# Refining a minibinder against a PBP domain-containing protein

The target is a PBP domain-containing protein from Methylococcaceae.

Target sequence: MHMFVAAWFVVSAALIFWPEPARADNTTLVPYSVSKQYTHLTRDDLREIFFGRRTRWPDGTPLRVFVLPDHDPLHIRFSKEVLGVYPYQLRSVWDRMVYSGTGVPPTMVESLEKMKTVIKETPDAIGYIEK

Starting binder sequence: PVDFSKYSREEKLDIADHIMTDIPPERFRRARAILERMSDEGLERAIGVLDEFRIEQILNPGADTSPPLEEVERELERLAEEFPA

All structures and outcomes here are computed predictions about the interface, not measurements.

## 1. D51V and L59D

The first candidate makes two mutations in binder helix 3, D51V and L59D, and ranks worse than the starting design, which remains the incumbent. Originally, D51 hydrogen-bonds to target Y88 and Q89, while L59 rests against target R96 and M97. Valine cannot make those side-chain bonds, and aspartate replaces a greasy surface with a charge. Either could hurt, but the candidate cannot be placed reliably on the target, so its contacts are unknown.

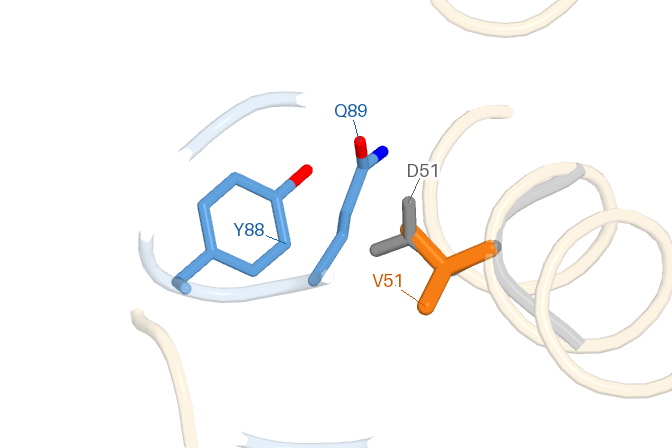
D51V laid onto the earlier pose near target Y88 and Q89, with the old side chain gray, the new one orange and target residues blue. Dashes in these pictures mark polar contacts in a single prediction; the discussion ignores those that don't recur across predictions.

## 2. K6P and I19T

Together, K6P in a binder loop and I19T in helix 1 are predicted to strengthen binding. Position 6 makes no lasting target contact in either form. At position 19, threonine turns a packing contact with target Q89 into a hydrogen bond, a natural match for an amide, and binder I55 gains contact with target S92. The mutations' contributions cannot be separated, and both carry forward.

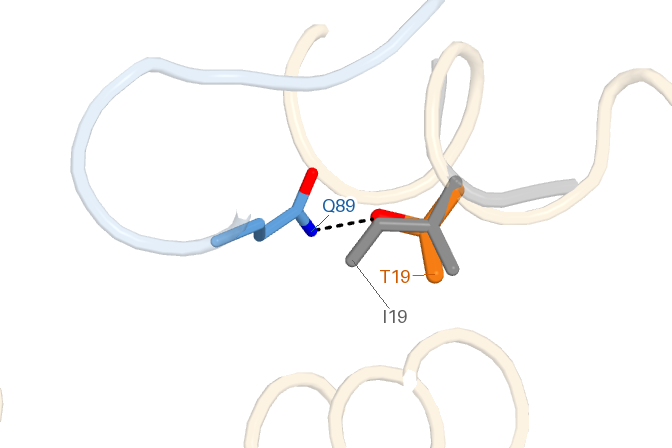
I19T beside target Q89, with the old binder laid onto the new pose.

## 3. H18F

H18F, in binder helix 1, ranks far better and joins the incumbent. Histidine touches target K80 and Y86; phenylalanine keeps both and also covers G84 and V85 in the target's loop. The larger, nonpolar ring probably fits this surface more fully. That apparently outweighs two losses as the binder moves: its D14 hydrogen bond to target Y86 and its I15 contact with target Y88.

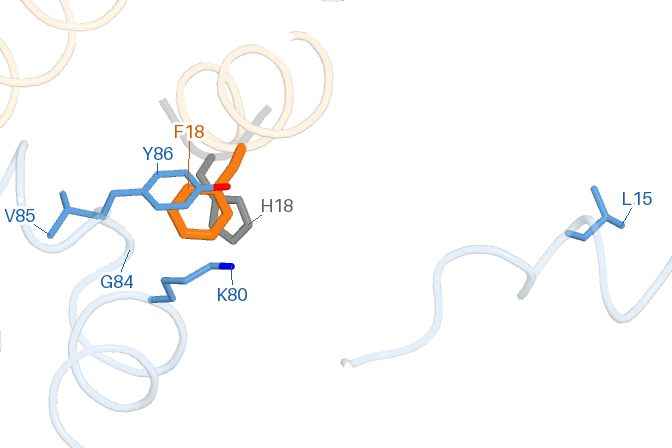
H18F among target K80, G84, V85 and Y86.

## 4. F18S and R54W

Combining F18S with R54W in binder helix 3 is predicted to be neutral, so the incumbent stays. Serine gives up the ring's packing and hydrogen-bonds to target Q89. Tryptophan loses arginine's bond to the target G84 backbone, but removes a positive charge near target R47 and spreads across F51, V85, Q89 and V93. The repositioned binder also gains D14 bonds to target K80 and Y86 while losing its T19 bond to Q89. Gains and losses seem to cancel.

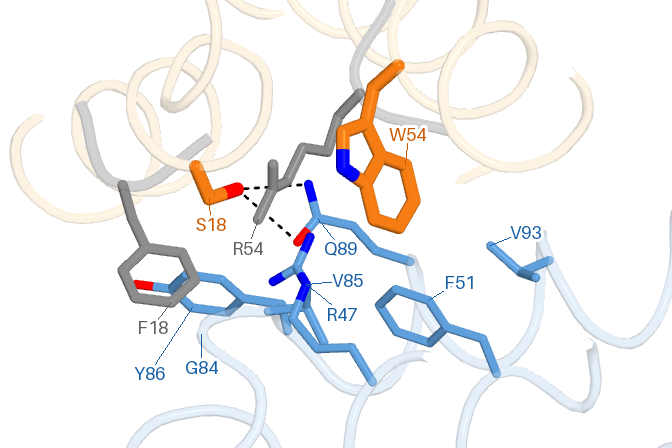
R54W and F18S with target R47, F51, G84, V85, Y86, Q89 and V93.

## 5. V2W and I47F

V2W in the binder's opening loop, paired with I47F in helix 3, is predicted to weaken binding, and neither is kept. Before and after, position 2 lies against target Y88 and position 47 only grazes it. The binder moves with the bulkier side chains in place, but these contacts do not explain the decline.

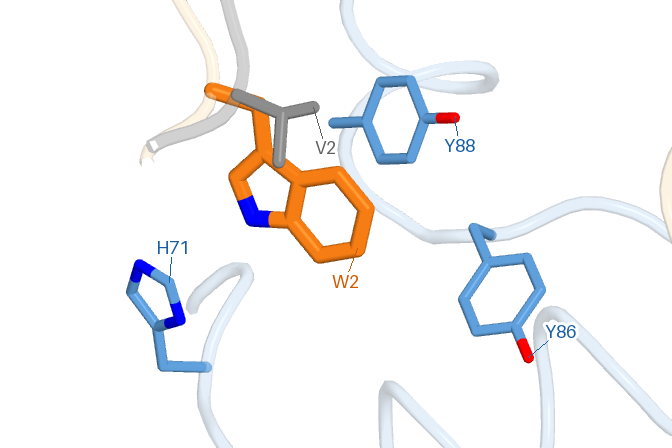
V2W near target H71, Y86 and Y88, with the old binder laid onto the new pose.

## 6. R54Q

On its own, R54Q ranks far worse and is discarded. Glutamine removes the likely repulsion from target R47, but also loses the G84 backbone bond and V85 contact, finding no stable partner instead. Binder I55 slips off target V93 as well. Position 54 apparently needs to engage the target, and relieving a charge conflict is not enough.

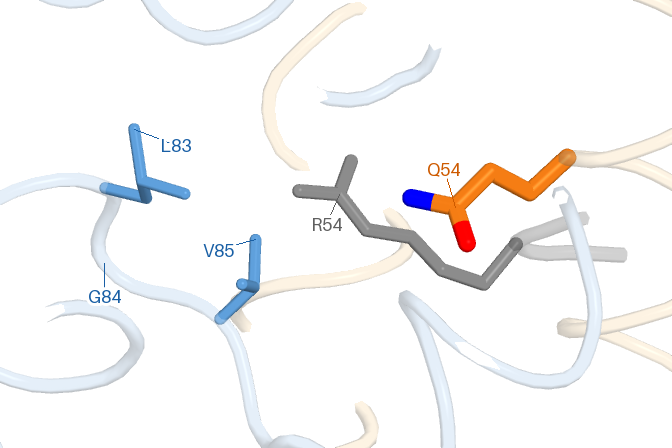
R54Q beside target L83, G84 and V85.

## 7. F18Y and D51E

The pair F18Y and D51E is predicted to be strongly deleterious, leaving the incumbent in place. Both look conservative: one adds a hydroxyl to the ring covering the target's G84–Y86 loop, and the other lengthens the acid that bonds to target Y88 and Q89. Either might upset a close fit, but the prediction yields no trustworthy arrangement of the complex in which to check.

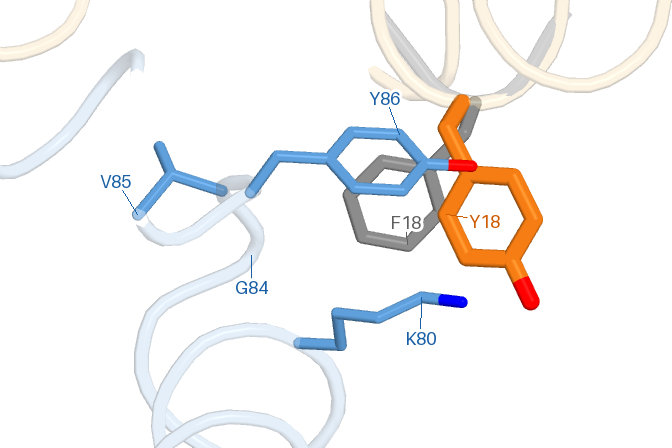
F18Y laid onto the earlier pose, with target K80, G84, V85 and Y86.

## 8. D51M

D51M alone is predicted to weaken binding greatly and is dropped. Methionine touches target Y86 and Q89 but cannot reproduce aspartate's hydrogen bonds to Y88 and Q89. As the binder resettles, its T19 also loses the bond to Q89. Nonpolar contact seems a poor substitute for this polar network.

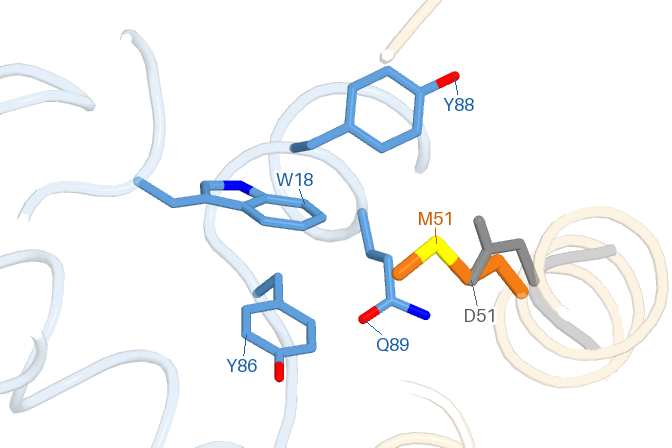
D51M near target Y86, Y88 and Q89, with the old binder laid onto the new pose.

## 9. F18S

With F18S as its only mutation, this candidate ranks far worse and is set aside. Serine retains contact with target Y86 but loses K80, G84 and V85, and a new salt bridge from binder D22 to target R47 does not make up the difference. Comparison with candidate 4 suggests that R54W compensates there for a substantial loss.

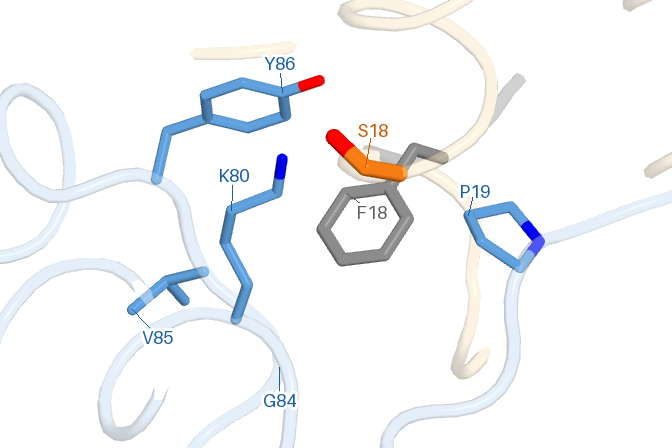
F18S with target K80, G84, V85 and Y86.

## 10. Y7A and R54K

Y7A in the binder's opening loop, together with R54K, is predicted to be beneficial, and both enter the incumbent. Neither residue at position 7 holds a consistent target contact. Lysine gives up target V85 but keeps the G84 backbone bond, and its charge is no longer close to target R47. Binder F4 also meets target Y88 in the adjusted pose. Keeping the bond with less repulsion is a plausible explanation, though Y7A may contribute.

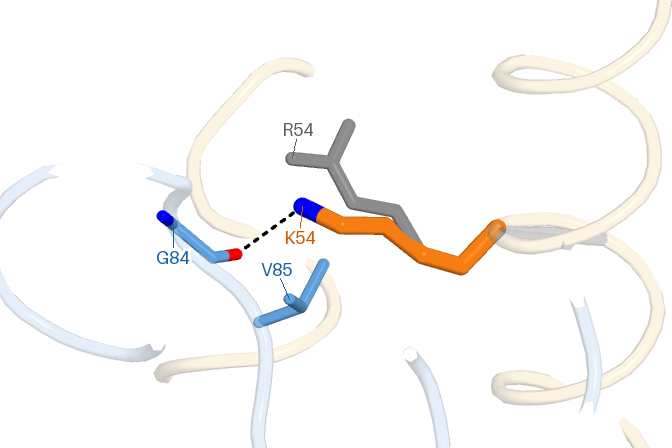
R54K beside target G84 and V85, with the old binder laid onto the new pose.

## 11. T19Q

T19Q is predicted to weaken binding sharply, so threonine stays. Glutamine still hydrogen-bonds to target Q89, yet helix 3 suffers: binder I55 loses target S92, E56 loses its salt bridge to target R96, and L59 loses its R96 contact. Perhaps accommodating the longer side chain disturbs how that helix sits.

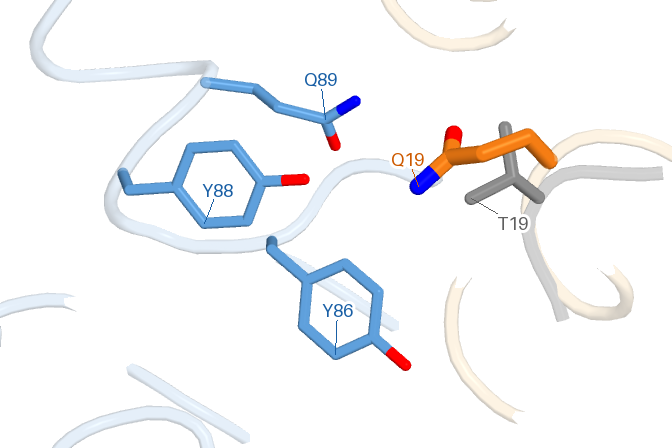
T19Q near target Y86, Y88 and Q89, with the old binder laid onto the new pose.

## 12. T19I and E52D

Reverting position 19 with T19I while making E52D in binder helix 3 ranks far worse, and neither is retained. Isoleucine merely brushes target Y88 and Q89, without the hydrogen bond. The shorter acid still pairs with target R96, but the binder moves. Its K54 leaves the target G84 backbone and approaches R47, while its L59 and P61 lose target R96 and R53, respectively. These scattered losses may explain the result.

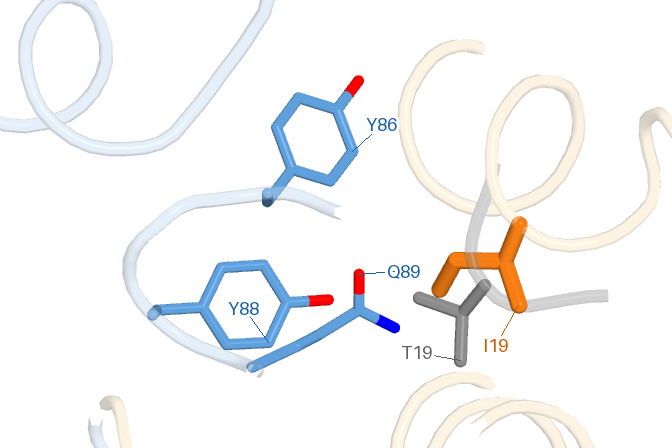
T19I with target Y86, Y88 and Q89.

## 13. V2P and T19I

Pairing V2P with T19I ranks about the same as the incumbent, which is kept. Proline preserves valine's contact with target Y88, and isoleucine again forfeits the bond to target Q89. That bond therefore looks dispensable here. Suspicion for candidate 12 falls on E52D, although proline could be masking a cost of T19I.

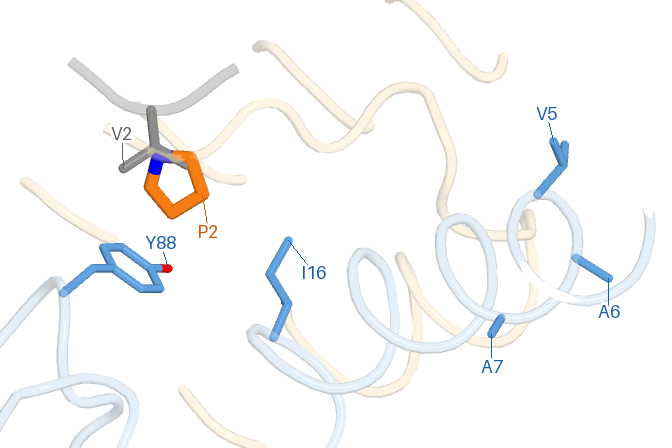
V2P with target V5, A6, A7, I16 and Y88.

## 14. F18S and L59M

F18S with L59M is predicted to be highly deleterious and is not adopted. Methionine touches target R96 and M97 just as leucine does, whereas serine keeps only target Y86 from the ring's contacts. Given candidate 9, the missing ring is the likely cause, and L59M offers no evident rescue.

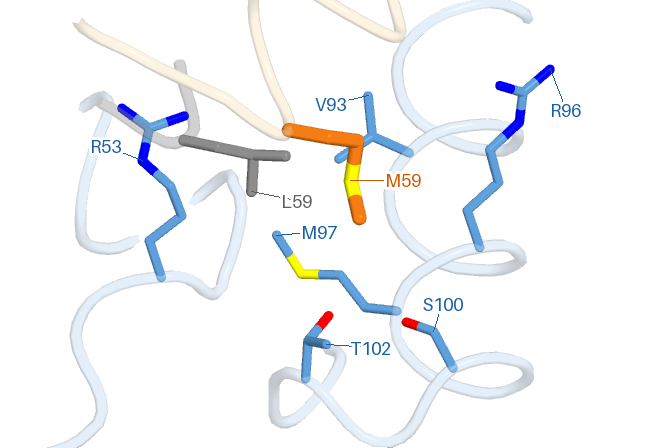
L59M among target R53, V93, R96 and M97.

## 15. F18S and T19I

The helix 1 pair F18S and T19I ranks far worse, and the incumbent holds. These mutations remove both the ring covering the target's G84–Y86 loop and the hydroxyl bonding to target Q89. No dependable binding geometry emerges, so new contacts cannot be read, but the result agrees with the cost of F18S alone.

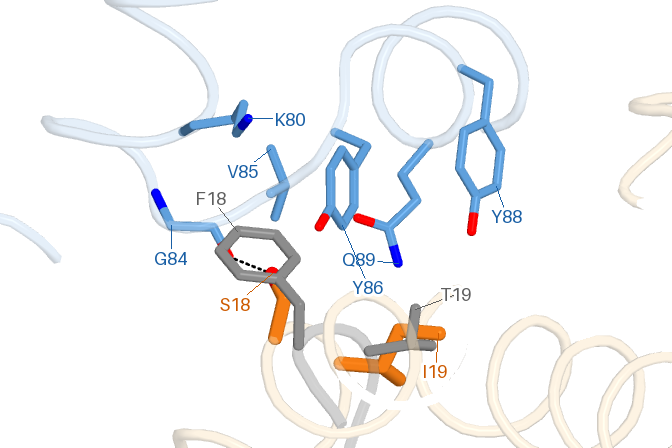
F18S and T19I with target K80, G84, V85, Y86, Y88 and Q89.

## 16. A7L and E56I

A7L in the binder's opening loop and E56I in helix 3 are together predicted to be neutral, and neither carries forward. Leucine reaches target F17, where alanine has no regular partner. Isoleucine trades the salt bridge with target R96 for a glancing touch. The changes may offset each other, or both may matter little.

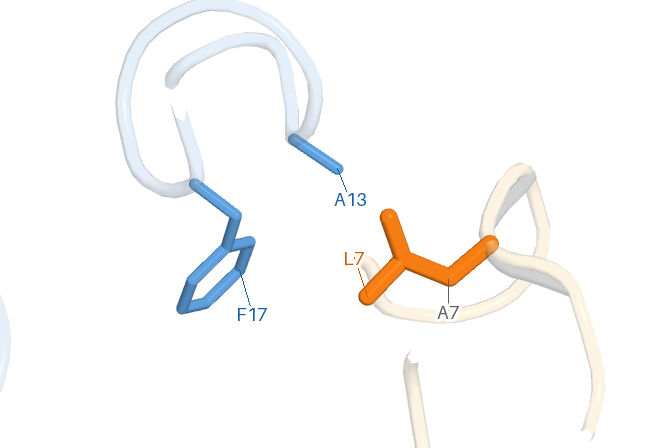
A7L near target A13 and F17, with the old binder laid onto the new pose.

## The resulting design

Candidate 10 is the best overall. It carries K6P, Y7A, H18F, I19T and R54K, ranks far better than the start, and has a confidently predicted interface.

Final binder sequence: PVDFSPASREEKLDIADFTMTDIPPERFRRARAILERMSDEGLERAIGVLDEFKIEQILNPGADTSPPLEEVERELERLAEEFPA

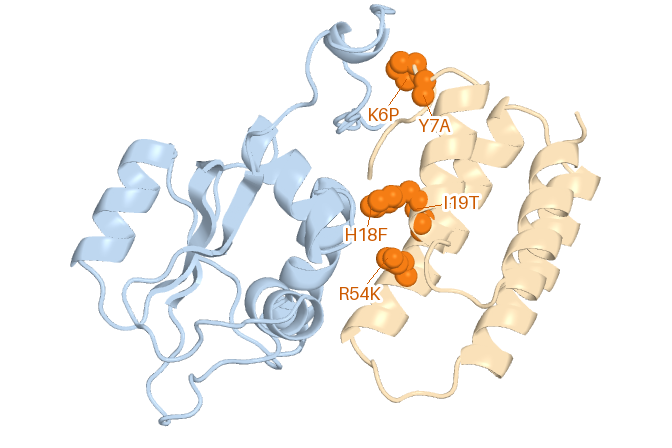
The final complex, with the target pale blue, the binder pale orange and side chains that differ from the start as orange spheres.

## What this target wants

The predictions most clearly favor phenylalanine at binder position 18, covering target K80 and G84–Y86, and aspartate at 51, hydrogen-bonding to target Y88 and Q89. At 54 they favor a side chain that engages the target. Lysine reaches the G84 backbone without crowding R47, and tryptophan may offer a packing alternative. Threonine suits position 19, although isoleucine is tolerated alongside V2P.

The rest of the modelled interface relies largely on nonpolar binder I55, I58 and L59 against target F51, V93, R96 and M97, with acidic E52 and E56 pairing with R96. No candidate isolates their individual contributions.

The predictions argue against serine at 18 without compensation, methionine at 51, and glutamine at 19 or 54. Even conservative swaps such as F18Y, D51E and E52D deserve caution, though each is seen only with a second mutation.